# Designing a minibinder for a bacterial response regulator

The target is a response regulator from Alphaproteobacteria, or possibly one domain of it. The binder is a 74-residue miniprotein.

Target sequence: MSILNGQRILVLEEQPSIGRLLLDMLEAMNCRVIGPATRIPEAFALLVEHDVDAAILDVKIEGQPSLPIAEELLRRGIPWAFASANETDDLAHRYEDVPIITKPFSSDHIGNVLRSLLARNRS

Starting binder: QPAARAERPVLRPAGLVRVYEDEDGEPRAELLPEADKVSPEARRRAVLERLELYKEYLAHYEEVKAAVEKALAQ

Co-folded model of the target and the binder:
Amino acid sequence: MSILNGQRILVLEEQPSIGRLLLDMLEAMNCRVIGPATRIPEAFALLVEHDVDAAILDVKIEGQPSLPIAEELLRRGIPWAFASANETDDLAHRYEDVPIITKPFSSDHIGNVLRSLLARNRS
Amino acid sequence: QPAARAERPVLRPAGLVRVYEDEDGEPRAELLPEADKVSPEARRRAVLERLELYKEYLAHYEEVKAAVEKALAQ
């Protein structure tokens, strides 16, 4: 039984087609997707309404850093990864222990990142 | 359960095909039972239209597409 089974994964991704892809991949891994949200205020509303085990955040939404949502996840002890087209994004590296998932997405990489995030949370 | 033999799930486009990676990391695909409720022409259209949306964002897209096309041809 995978550590991912039944885990609640918040997704914040500006482009609906990319959010749909992540939804389809995560559901194939038997995760429960919270979202996908396309805007930062929507992601905050979802955090109020749902329990979340981990998150995948686009680094920027409408050109703005997703830092407010990342800081809230940090405050709640919810682990996350950044999704980015650029491995060297300065914003993503602000949080040195946060993994970066590069686009285009690999199911293997996303699964491995999520398993690593969820393993940290159990300690 | 027999489903536990799938190595690594990838996608379920349109809910009609399951895509997974075998032990060697090669994409494989198979029809889901729901595909029997749809004509071969309609399921092909639904699945490939959904998969086309992912072309720019899914790693190994062409290999996944090839596996899916093979499953749809059976």
């Amino acid at each position: 039984m995978s550590i991912l089974n039944g885990q609640r994964i918040l997704v914040l991704e500006e482009q609906p087609s990319i959010g749909r892809l992540l939804l389809d991949m995560l559901e194939a891994m038997n995760c429960r997707v919270i979202g996908p949200a396309t805007r930062i205020p929507e992601a905050f509303a979802l955090l109020v309404e749902h329990d979340v085990d981990a998150a995948i955040l686009d680094v920027k939404i409408e050109g703005q850093p997703s830092l407010p949502i990342a800081e809230e996840l940090l405050r709640r002890g919810i682990p996350w990864a950044f999704a980015s087209a650029n491995e060297t994004d300065d914003l993503a590296h602000r949080y040195e222990d946060v993994p970066i998932i590069t686009k285009p997405f690999s199911s293997d990489h996303i699964g491995n990142v999520l398993r690593s995030l969820l393993a940290r949370n159990r300690s | 359960q027999p489903a536990a033999r799938a190595e690594r799930p990838v996608l379920r486009p349109a809910g009609l095909v399951r895509v997974y990676e075998d032990e060697d990391g090669e994409p494989r695909a198979e029809l889901l039972p729901e595909a029997d409720k749809v004509s071969p022409e309609a399921r092909r259209r639904a699945v490939l239209e959904r998969l086309e949306l992912y072309k720019e964002y899914l790693a190994h897209y062409e290999e996944v597409k090839a596996a899916v096309e093979k499953a749809l041809a059976q």

The site on the target combines a helical face, from Ser17 to Met29, with the stretch from Lys103 to Asp108. Hydrophobic Ile18, Leu21 and Met25 lie alongside charged Arg20 and Asp24. The binder initially meets this surface with its first strand (residues 8 to 11), its second helix (Arg50 and Tyr54) and the loop that follows (57 to 59).

All structures and outcomes here are computed, not measured, with each effect inferred from how a predictive model rates the interface. Each trial is compared with the working design, the best so far.

## Trial 1: Arg8Tyr, Glu56Asp, Leu58Val and Ala59Ile

Together, these replacements are predicted to be strongly deleterious. The variant has no reliable pose. It gives up Arg8's salt bridge to target Asp108, shortens the leucine lying on target Leu21, and adds bulk where Ala59 hydrogen bonds to the backbone of target Phe105. Any of these could contribute.

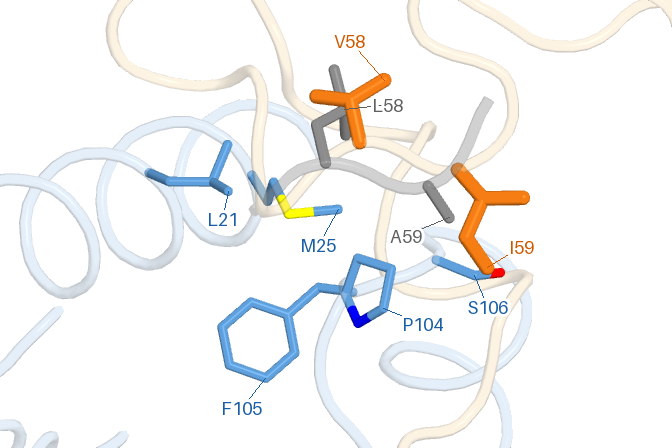
Leu58Val and Ala59Ile overlaid on the earlier pose near target Leu21 and Phe105, with old side chains gray, new ones orange and target residues blue. The close-ups each come from a single predicted structure, whose polar contacts are dashed; the text follows the consensus of the predictions, so the two can differ.

## Trial 2: Pro2Asp, Leu11Ala, Val47Ala and Ala59Pro

This set is expected to reduce affinity sharply. No convincing pose emerges. Pro2 and Val47 have no steady hold on the target, while Leu11 rests on its Asp24 and Met25. Proline lacks an amide hydrogen and could disrupt position 59's backbone pairing with target Phe105, though that replacement is not tested alone.

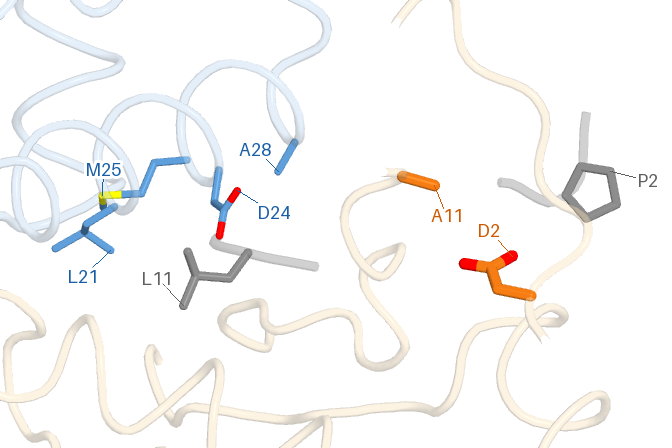
Leu11Ala and Pro2Asp overlaid on the earlier pose, with target Asp24 and Met25.

## Trial 3: Leu11Ala

On its own, Leu11Ala is predicted to strengthen binding, and it enters the working design. Alanine still touches target Asp24 and Met25. Binder Leu53 now reaches target Ser17 and Leu58 reaches target Met25, while Tyr54 loses touch with target Arg20. The interface may settle more comfortably without leucine's particular shape.

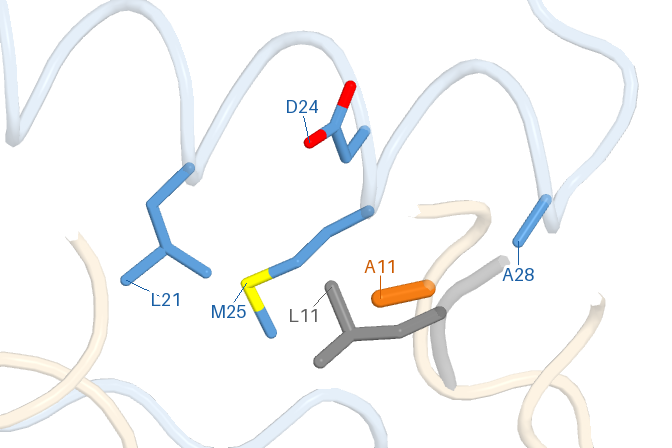
Leu11Ala beside target Asp24 and Met25.

## Trial 4: Tyr57Asn

A much weaker interaction is predicted for Tyr57Asn. The tyrosine hydrogen bonds to target Gln15, lies against Ile18 and pairs with the backbone of Phe105, whereas the variant cannot be placed reliably. With its present neighbors, the loop may depend on the ring's reach.

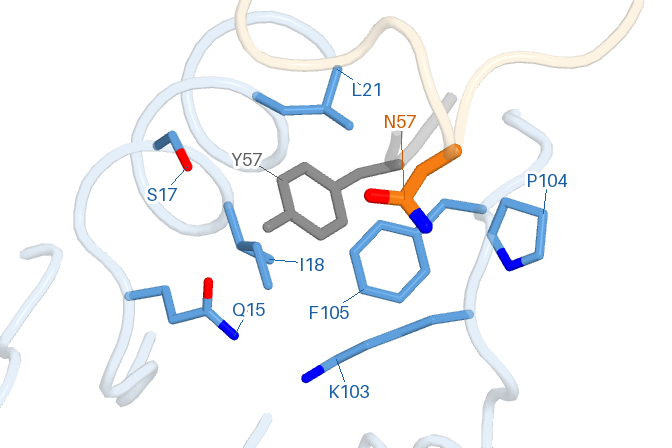
Tyr57Asn overlaid on the earlier pose near target Gln15, Ile18 and Phe105.

## Trial 5: Val10Ile and His60Glu

This pair is expected to enhance affinity greatly, and both replacements are carried forward. Val10 only grazes the target by this stage, but isoleucine rests against target Ser107. His60 has no steady partner, whereas glutamate lies on target Ser106 and hydrogen bonds to Ser107's backbone and side chain. A carboxylate is a good acceptor for such groups, and may make up for binder Pro9's lost hydrogen bond to that serine. The two replacements' contributions cannot be separated.

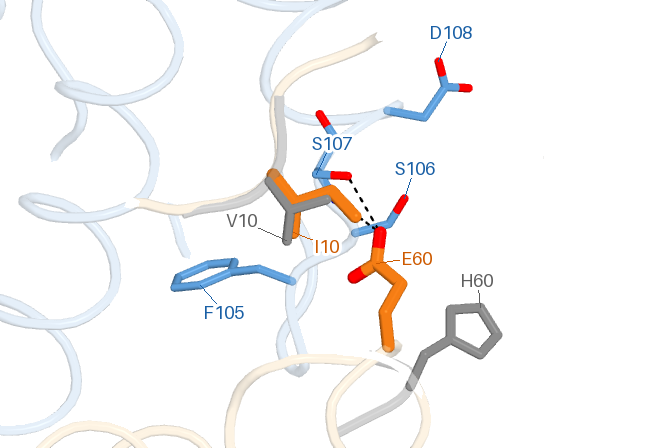
Val10Ile and His60Glu around target Ser106 and Ser107.

## Trial 6: Arg12Tyr

Arg12Tyr is predicted to weaken binding substantially. In the working design, Arg12 makes a backbone hydrogen bond with target Asp24 and leans on Ala28. Tyrosine keeps both and also touches target Glu27, so the contacts do not explain the drop. Arginine's positive charge may suit these acidic surroundings, although it forms no salt bridge.

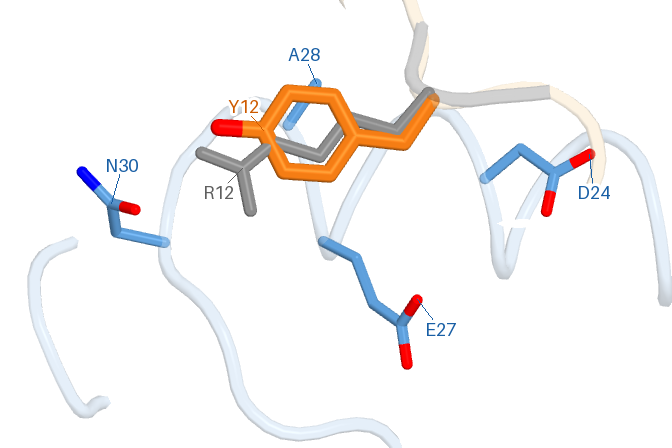
Arg12Tyr near target Asp24, Glu27 and Ala28.

## Trial 7: Arg12Ile

Isoleucine at the same position is also predicted to be highly deleterious. It stays against target Ala28 but loses the backbone bond to Asp24. Since tyrosine keeps that bond and still fares poorly, the shared loss of a flexible, positive side chain is a more consistent explanation.

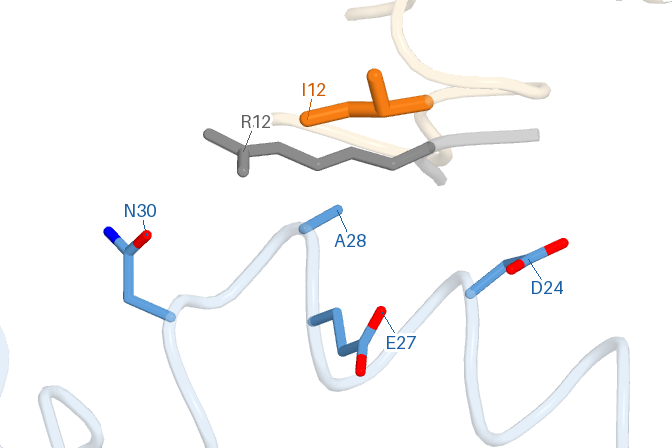
Arg12Ile near target Asp24 and Ala28.

## Trial 8: Arg8Gln, Ala11Gly, Arg12Leu and Tyr57Phe

Affinity is expected to fall steeply with these four replacements. The binding mode becomes uncertain. Glutamine cannot form Arg8's salt bridge with target Asp108, and phenylalanine lacks the hydroxyl for bonding to target Gln15. Glycine may loosen the strand, and Arg12 is again removed, leaving several possible causes.

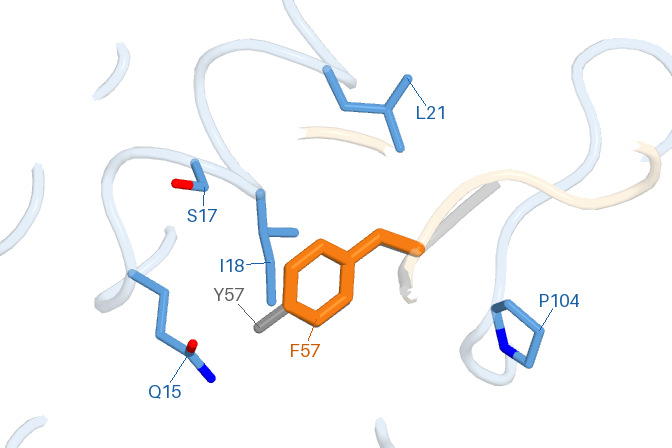
Tyr57Phe near target Gln15 and Ile18.

## Trial 9: Pro9Arg and Arg12Tyr

The two together are predicted to weaken binding severely. No dependable pose is found. Pro9 normally sits against target Ala28 and Met29, a nonpolar patch that probably suits its ring. Arg12Tyr is already costly alone, so the effect of Pro9Arg is unclear.

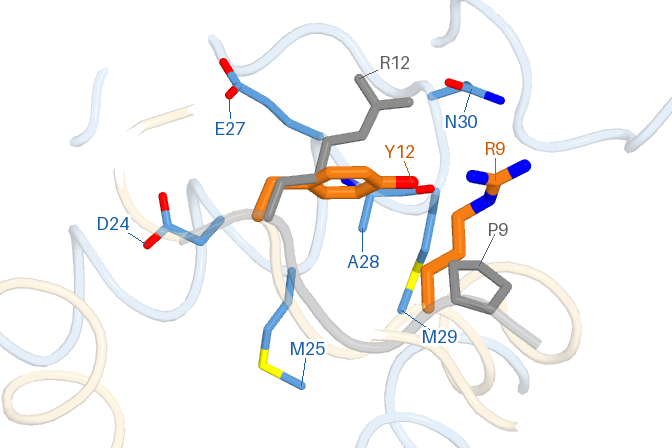
Pro9Arg and Arg12Tyr overlaid on the earlier pose near target Asp24, Ala28 and Met29.

## Trial 10: Pro13Leu and Ala14Val

These loop replacements are predicted to be markedly deleterious. Both original residues merely brush target Asp24. Leucine still does, valine has no steady contact, and binder Ala11 loses target Met25. Such small differences explain little, though a change in loop shape may disturb the adjoining strand.

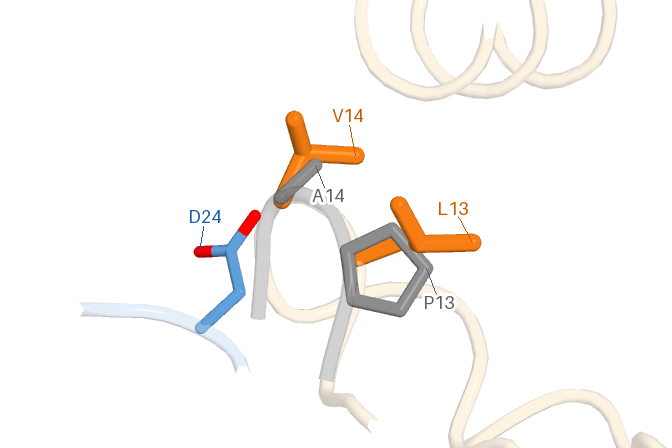
Pro13Leu and Ala14Val beside target Asp24.

## Trial 11: Ala11Ile, Leu53Glu, Tyr57Asn and Leu58Phe

This combination is predicted to be beneficial, and all four replacements join the working design. Glu53 keeps leucine's contact with target Ser17 and forms a salt bridge with Arg20, where leucine only rested against it. Ile11 retains target Asp24 and Met25, and Phe58 retains Leu21 and Met25, each offering more hydrophobic surface. Asn57 gives up the bond to target Gln15 but preserves the contact with Ile18 and the pairing with Phe105.

Elsewhere, binder Ala14 gains a backbone hydrogen bond to target Asp24, Tyr54 regains target Arg20, and Glu60 settles against target Ser107. No single replacement can take the credit. Still, Tyr57Asn is costly alone in trial 4, which suggests that its new neighbors compensate for the missing ring.

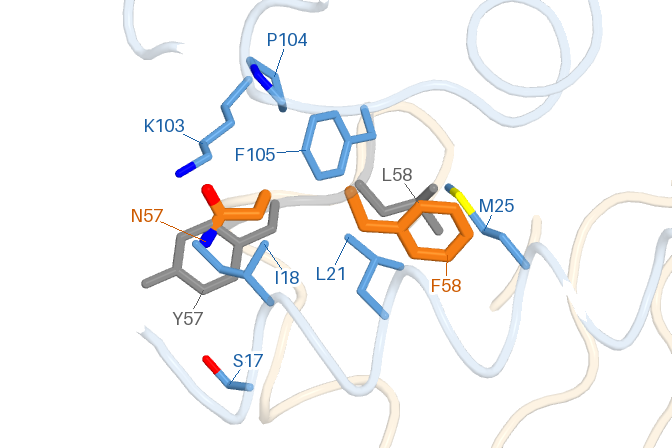
Tyr57Asn and Leu58Phe near target Ile18, Leu21, Met25 and Phe105.

## Trial 12: Ile11Val and Tyr54His

A large loss of affinity is expected from this pair. The binder shifts, neither new residue holds a steady contact, and Ala14's bond to target Asp24 disappears. Tyr54 normally spans target Arg20, Leu21 and Asp24, hydrogen bonding to the last. Histidine may be too short for that job, although Ile11Val could also contribute.

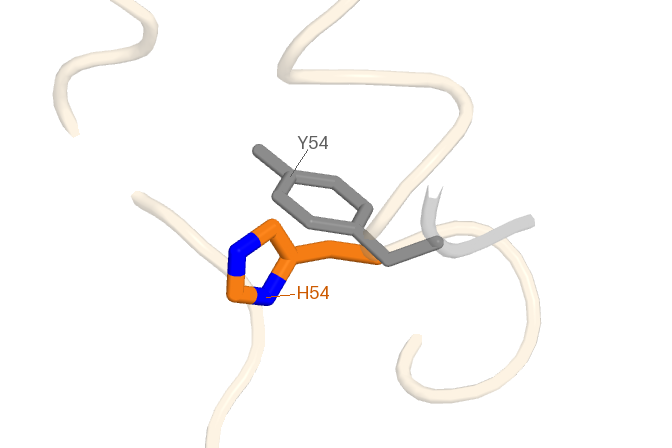
Tyr54His with the old binder overlaid on the new pose, where no target residue is near enough to draw.

## Trial 13: Arg12Tyr

In the updated working design, Arg12Tyr is again predicted to weaken binding greatly. Tyrosine keeps a backbone bond to target Asp24 and touches Ala28. Binder Ala59 gains target Pro104, but Pro9 loses target Met29, Ile10 loses Ser107 and Ala14 loses its bond to Asp24. Arginine may help seat this whole segment.

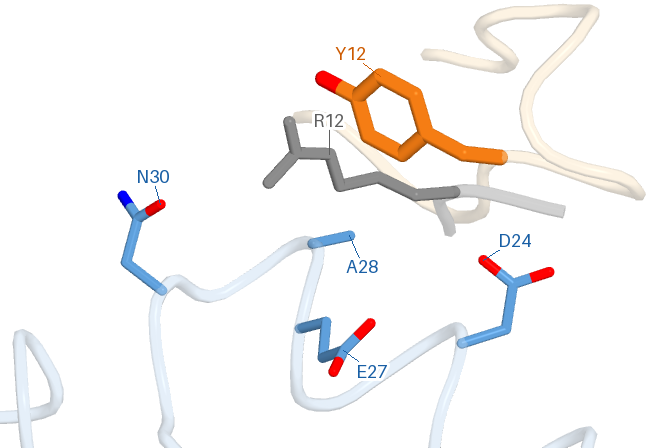
Arg12Tyr beside target Asp24 and Ala28.

## Trial 14: Arg50Glu, Glu53Gln, Tyr54Trp and Asn57His

These replacements are predicted to be severely deleterious. The model cannot settle on a pose. Glu50 would face target Asp24 with a like charge in place of a salt bridge, and neutral Gln53 cannot keep the salt bridge to target Arg20. The larger side chains at 54 and 57 may add crowding.

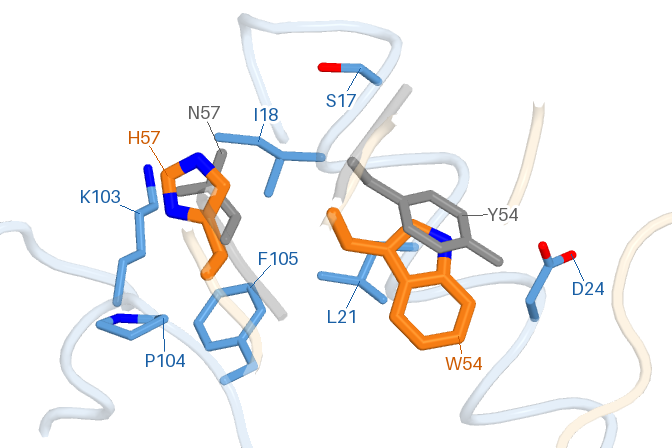
Tyr54Trp and Asn57His overlaid on the earlier pose near target Ile18, Leu21, Asp24 and Phe105.

## Trial 15: Pro13Asp and Glu56Tyr

This pair is expected to reduce affinity drastically. The resulting pose is unreliable, though Pro13 only skims target Asp24 and Glu56 only skims target Pro104. Those light contacts hardly account for it. Aspartate might be repelled by Asp24, or the loop may need proline's rigidity.

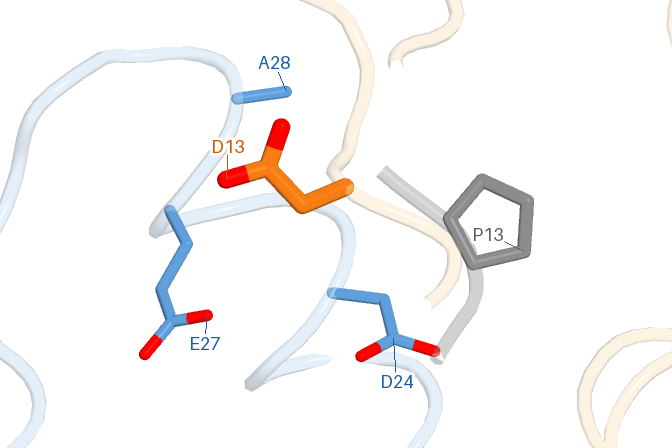
Pro13Asp overlaid on the earlier pose near target Asp24 and Glu27.

## Trial 16: Ala14Arg and Tyr54Trp

Binding is predicted to weaken dramatically with these two replacements. No trustworthy pose remains. Both original residues hydrogen bond to target Asp24, Ala14 through its backbone. Tryptophan lacks tyrosine's hydroxyl, and extra bulk at either position could crowd their shared partner.

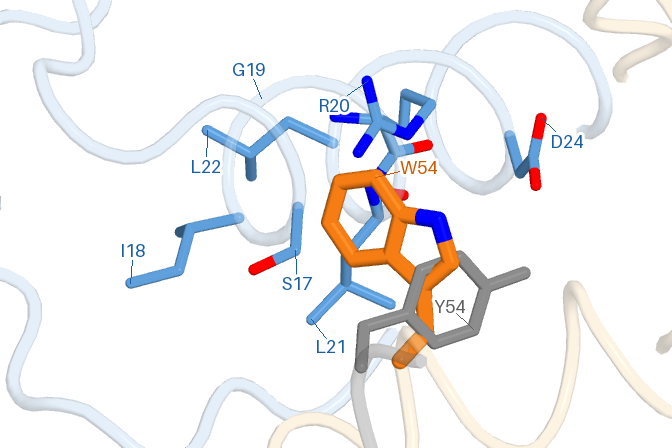
Tyr54Trp overlaid on the earlier pose near target Arg20, Leu21 and Asp24.

## Trial 17: Arg12Asn and Arg50Gln

Replacing both arginines is predicted to be very deleterious. The variant lacks a well-defined pose. Two positive charges leave the vicinity of target Asp24, including Arg50's salt bridge, and neutral amides are probably poor substitutes.

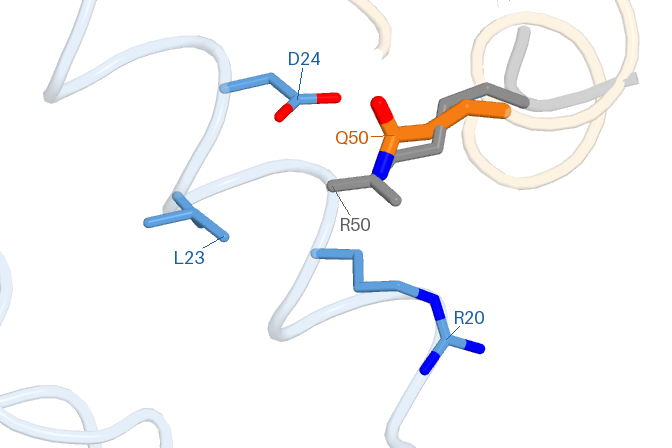
Arg50Gln overlaid on the earlier pose near target Arg20 and Asp24.

## Trial 18: Tyr54Val

Tyr54Val is expected to reduce affinity heavily. The binder moves, and valine makes no lasting contact. This single replacement supports the inference that tyrosine is an anchor, with a ring to cover target Arg20 and Leu21 and a hydroxyl to reach Asp24.

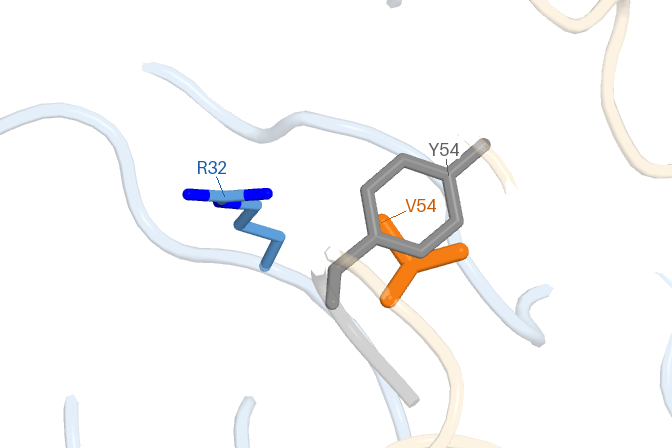
Tyr54Val with the old binder overlaid on the new pose, near target Arg32.

## Trial 19: Arg50Ser

Arg50Ser is predicted to weaken binding considerably. Serine only grazes target Asp24, losing both the salt bridge and the contact with target Arg20. Binder Arg8 and Glu60 each lose a contact with target Ser107, Ala14 loses its bond to Asp24, and binder Glu21 approaches the like-charged target Asp108. Arg50's salt bridge seems to outweigh any repulsion from target Arg20.

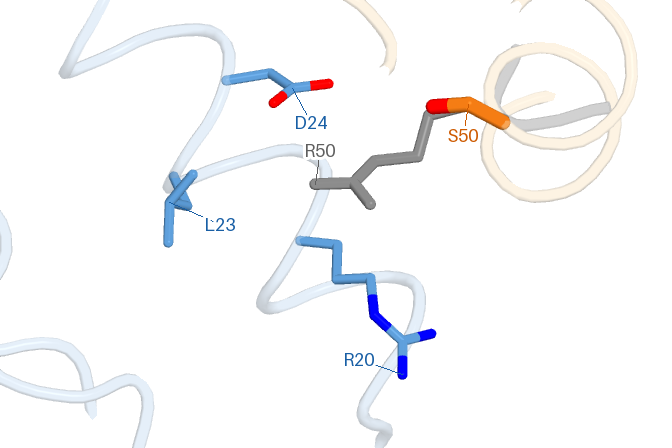
Arg50Ser beside target Arg20 and Asp24.

## The final design

The best design comes from trial 11 and differs from the start by Val10Ile, Leu11Ile, Leu53Glu, Tyr57Asn, Leu58Phe and His60Glu. It has a confidently modelled interface and is predicted to bind far more strongly than the starting binder.

Final binder: QPAARAERPIIRPAGLVRVYEDEDGEPRAELLPEADKVSPEARRRAVLERLEEYKENFAEYEEVKAAVEKALAQ

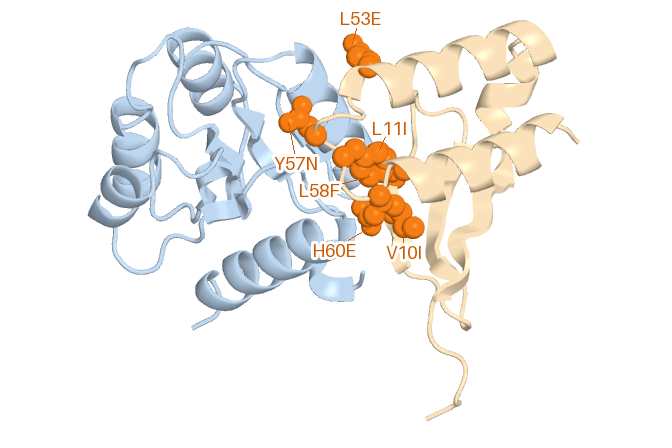
The final complex, with the target pale blue, the binder pale orange and side chains that differ from the start as orange spheres.

## What this target wants from a binder

The predictions favor a binder organized around target Asp24, with tyrosine at 54 for packing and hydrogen bonding, arginine at 50 for a salt bridge, and backbone hydrogen bonds from Arg12 and Ala14. Single replacements give the clearest support for Arg12, Arg50 and Tyr54.

On evidence from combined replacements, they also favor hydrophobic residues at 11 and 58 over target Met25 and Leu21, glutamate at 53 opposite target Arg20, and isoleucine at 10 with glutamate at 60 around target Ser107. Binder Arg8 and Pro9 hold the strand against target Asp108, Ala28 and Met29, while residues 57 and 59 pair with the backbone of target Phe105.

The predictions disfavor removing the positive charges near target Asp24, shrinking Tyr54, or changing Pro13 and Ala14 together. Asparagine at 57 is tolerated alongside Ile11, Glu53 and Phe58 but not alone in an earlier design, so each replacement is best judged with its neighbors.